# Mutations in a nanobody modelled against a WXG100 protein

The target was a WXG100 family type VII secretion target from Acetobacteraceae, possibly a single domain of the full protein. Its site was largely helical, mixing hydrophobic and charged side chains, and also took in the C-terminal tail.

Target sequence: MTVDDQAIVQEQLRQALDAFQKLQTLVLDAHRRLKGLPPAQVEAFWNGQGRRIDATLRSSAMQVEAAFKAFSATGQVASAKDRHLVTEARRYLAEGP

Starting nanobody (VHH) sequence: EVQLQASGGGFVQPGGSLRLSCAASGSTDGVSAIGWFRQAPGKEREFVSAIRLRYVGLSYYADSVKGRFTISRDNSKNTVYLQMNSLRAEDTATYYCAPARKRGGTFEADYWGQGTQVTVSS

Predicted starting complex, target first:
């Protein structure tokens, strides 16, 4: 593994984690905006917009998993913060669509 | 640990409506979903509906209830509802709410609490 190869996989992991975290924030913001609304409206939102958000979040979590495997194969060690996000992505994938 | 209490059962005529409540006490942290399950006499418990609590709050329904039942959550009251419309005799059962997780295309309950009886009869 060249130094350039290590830098490439490190950047790929960083980008994947950033994208996943942004999507998590979007979901948290949605929950905050829906707080206090009638339950029927909340259900309609999740079953309308939420299915697309879920598919995007799953795709992002899959990219985190792939990038982390490539990163780890180089022998590099991720920060505690990055490992926490990887753990969150893995938990999301384990629960299924 | 979350404690779930199902309520709102009753006696109703075919075509009628009923709303069940599942009130949560304690923390729902770590709970993947809350599901409704039912058991008629002489039959196995079956999945009815579930709503995810973590991440995107998607709703799921058994084919036999799609279009008639709606699950929803009121986060301000920490309560999940099951609105049952166009009720039929075959919906007669004891209904249970439980913490659940999706496995193999369906939901499995982590444990069972007290149920609430729904009887649909002329």
């Amino acid at each position: 593994m060249t130094v350039d190869d290590q830098a490439i996989v490190q950047e790929q992991l960083r980008q994947a984690l950033d994208a996943f975290q942004k999507l998590q924030t979007l979901v948290l913001d949605a929950h905050r905006r829906l707080k206090g609304l009638p339950p029927a409206q909340v259900e309609a939102f999740w079953n309308g917009q939420g299915r697309r958000i879920d598919a995007t979040l799953r795709s992002s979590a899959m990219q985190v998993e792939a990038a982390f495997k490539a990163f780890s194969a180089t022998g590099q060690v991720a920060s505690a913060k990055d490992r926490h996000l990887v753990t969150e992505a893995r938990r999301y994938l384990a629960e299924g669509p | 640990e979350v404690q779930l209490q199902a309520s709102g059962g009753g006696f109703v005529q075919p075509g009628g409506s009923l709303r069940l409540s599942c009130a949560a006490s304690g923390s729902t942290d770590g709970v993947s979903a809350i599901g409704w399950f039912r058991q008629a006499p002489g039959k196995e418990r079956e999945f009815v509906s579930a709503i995810r609590l973590r991440y995107v709050g998607l709703s799921y329904y058994a084919d036999s209830v799609k279009g008639r039942f709606t699950i929803s959550r009121d986060n301000s009251k920490n309560t999940v509802y099951l609105q049952m419309n166009s009720l039929r005799a075959e919906d007669t059962a004891t209904y249970y709410c439980a913490p659940a997780r999706k496995r193999g295309g369906t939901f499995e309950a982590d444990y069972w609490g007290q149920g609430t009886q729904v009887t649909v009869s002329s």

Residues are numbered sequentially along each chain, not by an antibody scheme. The starting binder engaged the target mostly through CDR2, assisted by the framework and one CDR3 residue. All complexes were computed models, and all binding outcomes were predictions rather than measurements.

## S59->F

Binder S59, in CDR2, hydrogen-bonded to target N47 and, through its backbone, to both N47 and R51. With S59->F present, the binder's hold was predicted to loosen, and the starting design remained the running best. The variant could not be placed reliably on the target, leaving no contacts to explain the loss.

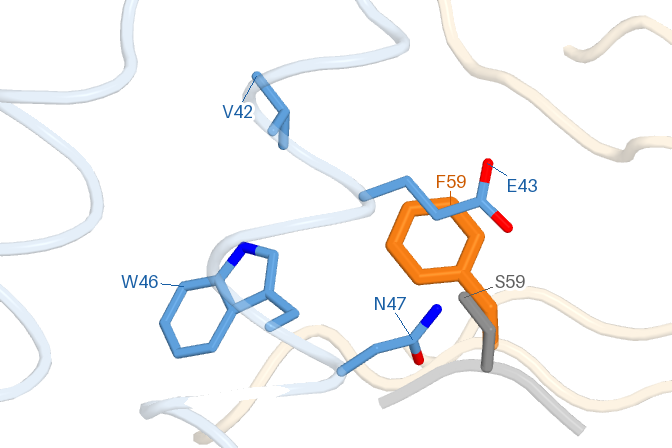
S59->F, with the old side chain in gray, the new one in orange, and target V42, E43, W46 and N47 in blue. The close-ups each come from a single predicted structure, whose polar contacts are dashed; the discussion ignores those that don't recur across predictions.

## G57->P/S59->F

This variant paired the same phenylalanine with proline at binder G57, which had only grazed target W46. Its interface was predicted to bind better, and it became the running best. P57 rested against target H31 and W46, while F59 met W46 and N47 and kept the backbone bond to R51. Proline may have stiffened the loop in a shape that accommodated the aromatic ring, although it was never tested alone.

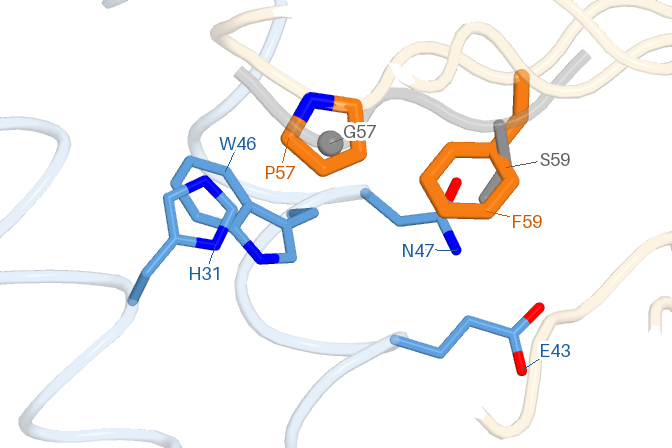
G57->P/S59->F beside target H31, E43, W46 and N47.

## T106->R

Binder T106, in CDR3, made no lasting contact with the target. The predicted outcome for T106->R, compared with the running best, was a wash, and the mutation was dropped. Arginine found no steady partner either, suggesting that the position lay outside the interface.

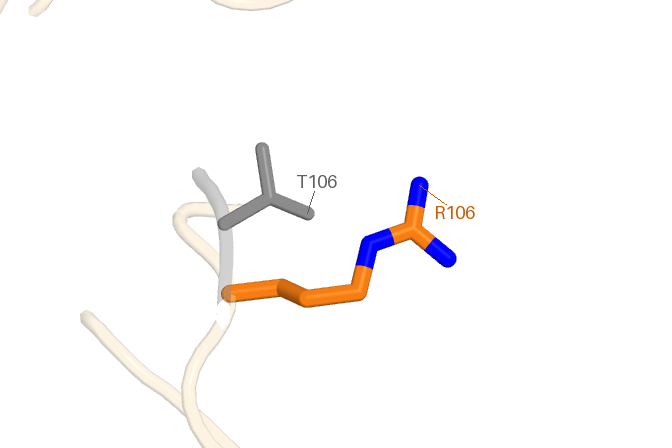
T106->R, with no target residue near enough to be drawn.

## V56->P

Binder V56, in CDR2, sat among target V27, W46, G50, I53 and D54. With V56->P, the modelled hold loosened, so valine stayed. Proline kept these neighbours except V27, while binder Y55 lost its packing against target Y92, and binder P57 left H31. Consecutive prolines probably distorted the loop.

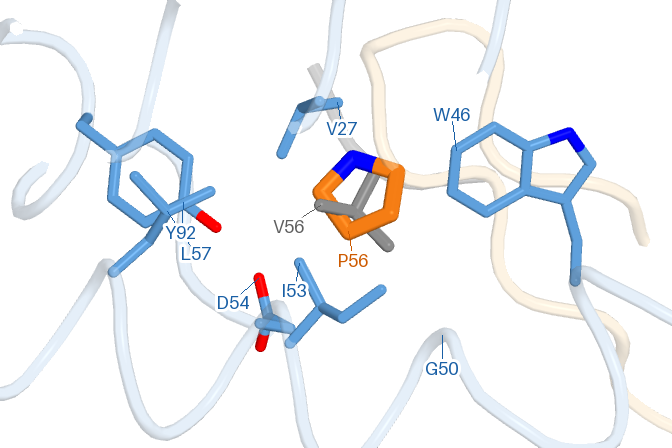
V56->P among target V27, W46, G50, I53 and D54.

## Y55->R/P57->A

In CDR2, binder Y55 lay against target Y92 and E95 and bonded to H31 through its backbone, while binder P57 touched H31 and W46. The Y55->R/P57->A variant was predicted to bind far worse and was discarded. No dependable arrangement emerged. Lost aromatic packing, the new charge or a more flexible loop could each have contributed.

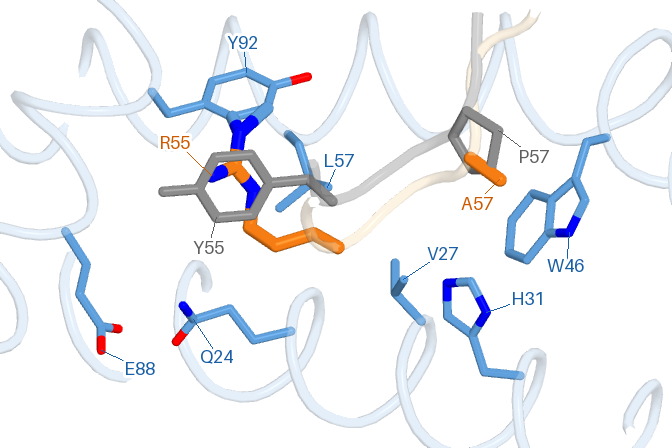
Y55->R/P57->A near target V27, H31, W46 and Y92.

## R54->Y

Binder R54, in CDR2, formed a salt bridge with target E95 but lay near the positive target R91. Against the running best, the computed outcome for R54->Y was even, and arginine was retained. Y54 leaned on target R91, Y92 and E95, and binder Y55 gained contacts with Q24 and V27. New packing and relief from repulsion plausibly offset the lost bridge.

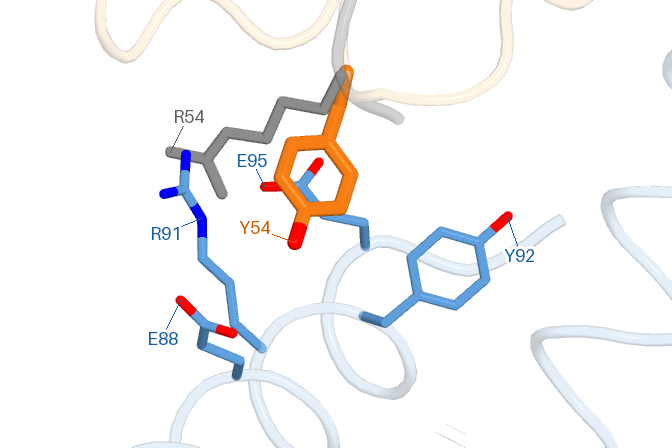
R54->Y alongside target E88, R91, Y92 and E95.

## V56->N

Asparagine replaced binder V56 in the mostly hydrophobic patch around target V27, W46 and I53. With V56->N in place, the hold was expected to loosen greatly, and the running best stood. The binder's position became uncertain, perhaps because burying an amide without hydrogen-bond partners is costly.

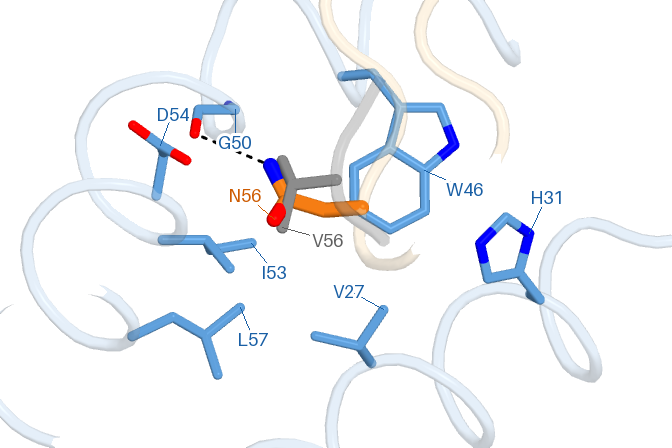
V56->N amid target V27, W46, G50, I53 and D54.

## R54->S/Y55->E

This variant altered both binder R54, bridged to target E95, and binder Y55, which touched target Y92 and E95. Its interface was predicted to bind about as well as the running best, and neither mutation was kept. S54 hydrogen-bonded to target E95, while E55 retained only the backbone bond to H31. Binder Y60 gained a bond to the target P97 backbone, and binder P57 lost H31. These changes may have balanced out.

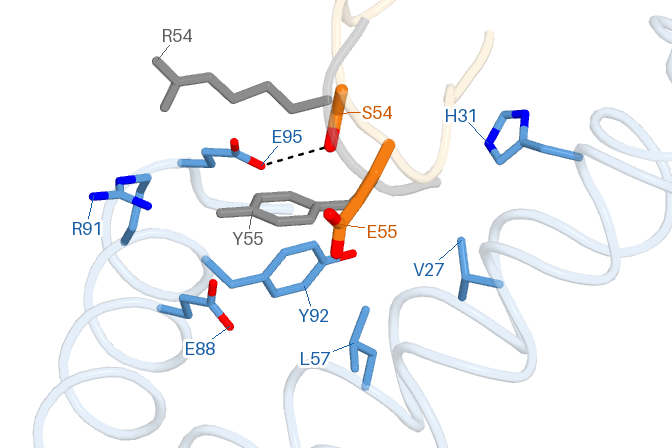
R54->S/Y55->E with target H31, R91, Y92 and E95.

## V56->Y

Tyrosine was introduced where binder V56 nestled against target W46, G50 and their neighbours. Relative to the running best, the predicted outcome was a large loss, and valine again remained. The complex could not be modelled with confidence. The ring was probably too bulky for a hollow that suited valine.

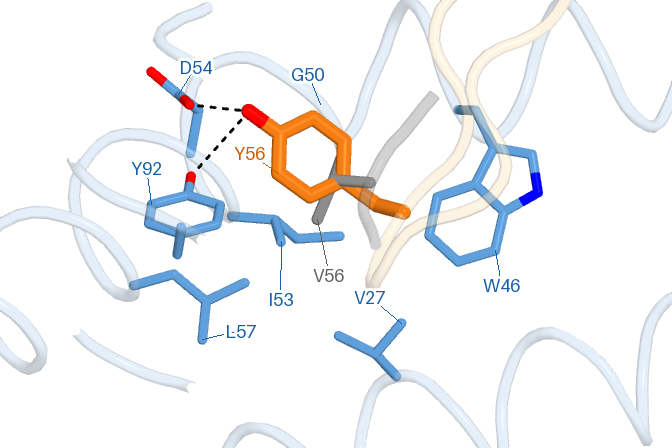
V56->Y facing target V27, W46, G50, I53 and D54.

## P57->F

Binder P57 lay against target H31 and W46. With P57->F, the predicted hold stayed about the same, and proline was carried forward. Phenylalanine touched the same residues, suggesting that either ring could cover this surface and that proline's rigidity was not essential.

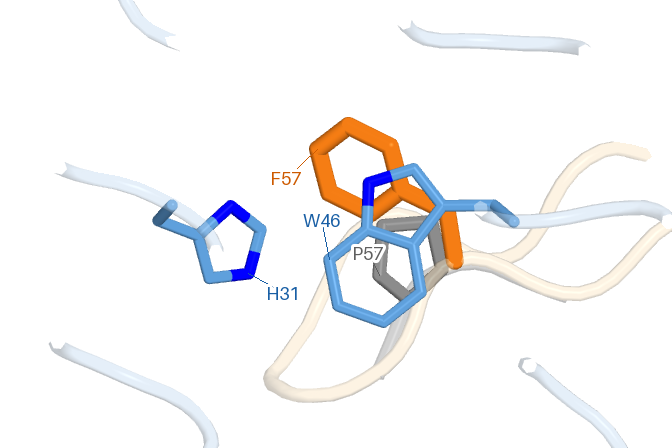
P57->F next to target H31 and W46.

## L58->V

Binder L58, in CDR2, pressed against target G50, R51 and D54. For the L58->V variant, the interface was predicted to bind far better, making it the running best.

V58 itself had no persistent target contact, but the binder shifted. Binder R52 gave up its salt bridge with target D54, moved away from the positive target R58, and bonded to the backbone of E95 and P97. Binder R54 took over the bridge to target D54 and escaped target R91. The shorter side chain apparently let the loop settle where both arginines had more suitable partners.

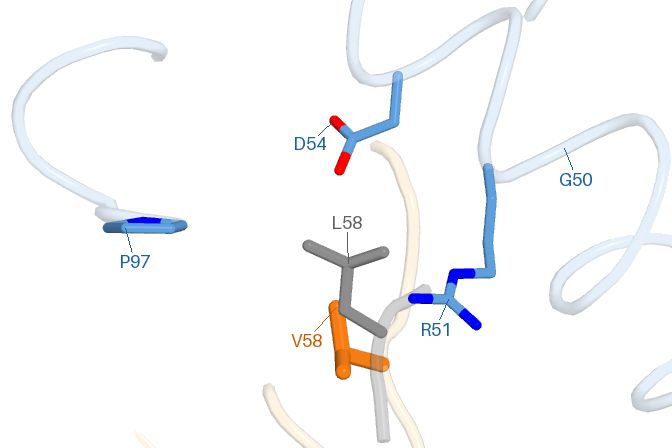
L58->V with target G50, R51, D54 and P97.

## Y55->I

In the shifted complex, binder Y55 touched target Q24, V27, L57 and Y92 and bonded to the backbone of Q24 and L28, while its own backbone bonded to H31 and E95. The computed outcome for Y55->I was a wash, and it was not adopted. I55 contacted target V27, L28 and Y92 and kept the H31 bond, while binder R54 gained a bond to Y92. Compact hydrophobic packing seemed an adequate substitute for tyrosine's reach.

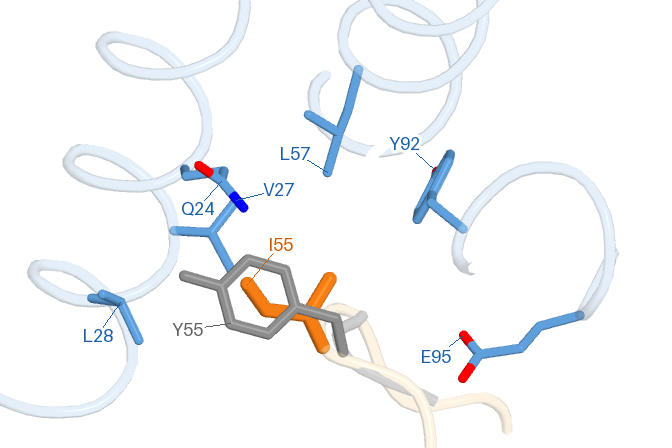
Y55->I among target Q24, V27, L28 and Y92.

## Y55->T

Threonine next replaced binder Y55, which spanned the surface from target Q24 to Y92. Provided Y55->T was present, the hold was predicted to tighten, and this became the running best. T55 preserved the backbone bonds to target H31 and E95 and the contact with Y92, adding a side-chain hydrogen bond to E95. That bond, unavailable to the similarly branched isoleucine, may explain the gain.

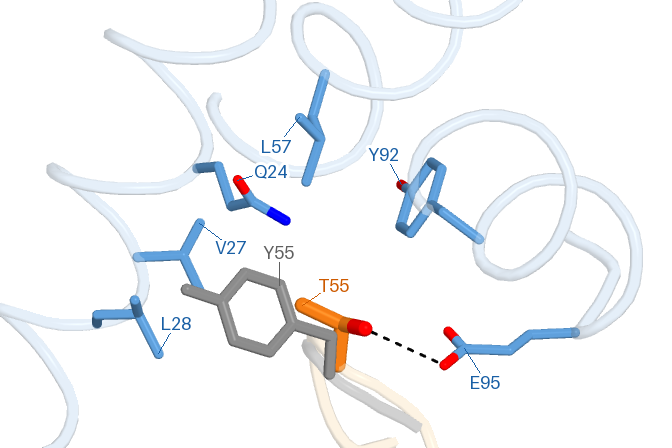
Y55->T near target V27, L57, Y92 and E95.

## T55->N

Binder T55, which engaged target H31, Y92 and E95, was changed to asparagine. This variant was predicted to bind far worse, so threonine stayed. Only the backbone bond to H31 survived, suggesting that the amide could not reproduce threonine's geometry. Binder E55 had been tolerated with equally sparse contacts, but alongside S54 and against an earlier running best.

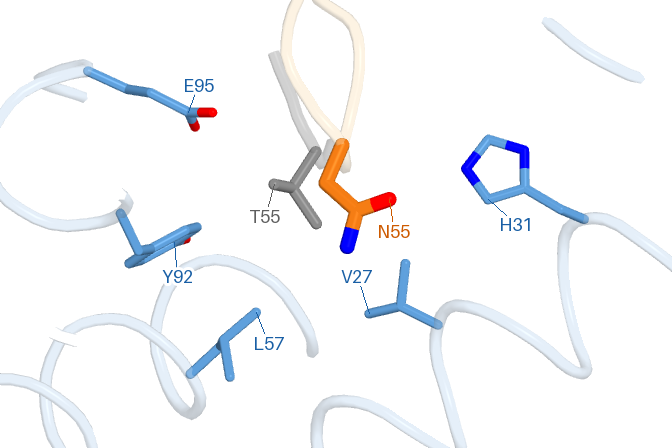
T55->N beside target H31, Y92 and E95.

## R54->Y alongside T55 and V58

Binder R54 now bridged to target D54, touched E95 and bonded to the G96 backbone, though it lay near target R51. The predicted outcome for R54->Y was a large loss, and the running best was kept. Y54 touched target E95 and bonded to its backbone, but the salt bridge disappeared, as did the bonds from binder R52 to E95 and P97. A formerly replaceable arginine had apparently become central to the shifted interface.

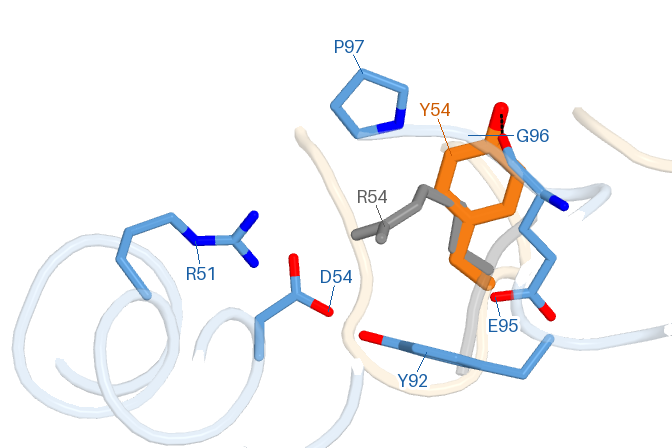
R54->Y with target R51, D54, E95, G96 and P97.

## F59->L

Binder F59 rested on target E43 and W46. With F59->L, the modelled hold loosened sharply, and phenylalanine was retained. L59 kept both contacts and added target N47 and a backbone bond to R51, while binder V56 and V58 also gained neighbours. However, framework Y61 and T70 lost their packing against target E43 and P39, respectively. The aromatic ring may have kept the framework seated, a benefit that the extra loop contacts did not replace.

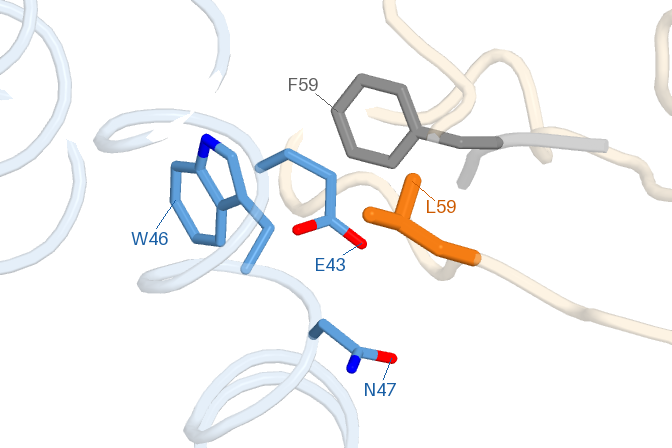
F59->L against target E43, W46 and N47.

## The design with Y55->T/G57->P/L58->V/S59->F

The best design overall carried these four CDR2 mutations. It was predicted to bind far better than the start, and its interface was modelled with confidence.

Final sequence: EVQLQASGGGFVQPGGSLRLSCAASGSTDGVSAIGWFRQAPGKEREFVSAIRLRTVPVFYYADSVKGRFTISRDNSKNTVYLQMNSLRAEDTATYYCAPARKRGGTFEADYWGQGTQVTVSS

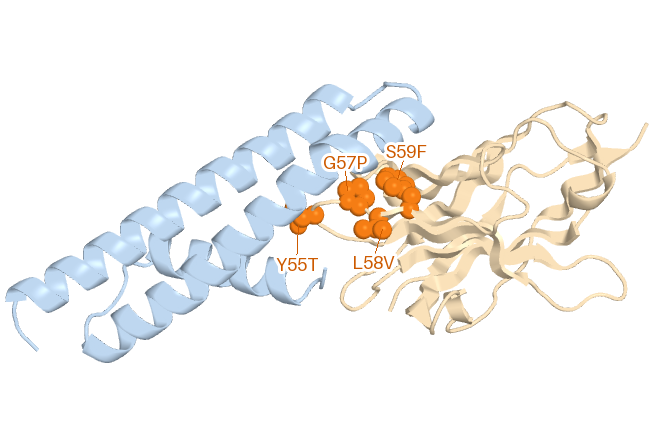
The final complex, with the target in pale blue, the binder in pale orange and the mutated side chains as orange spheres.

## What the target favored

The predictions favored a CDR2 that covered target W46 while making polar contacts with the C-terminal tail. On the binder, this meant a small hydrophobic valine at 56, a ring such as proline or phenylalanine at 57 and, in that setting, phenylalanine at 59. A short valine at 58 accompanied the preferred placement, in which binder R52 held the tail's backbone and binder R54 paired with target D54. Threonine at 55 combined packing against target Y92 with hydrogen bonding to E95. Framework Y61 met target E43, and framework T70 and S72 met P39.

The predictions disfavored proline, asparagine or tyrosine at binder position 56, and phenylalanine at 59 while 57 remained glycine. Once the binder had shifted, they also argued against asparagine at 55, leucine at 59 and exchanging the positive charge at 54 for tyrosine.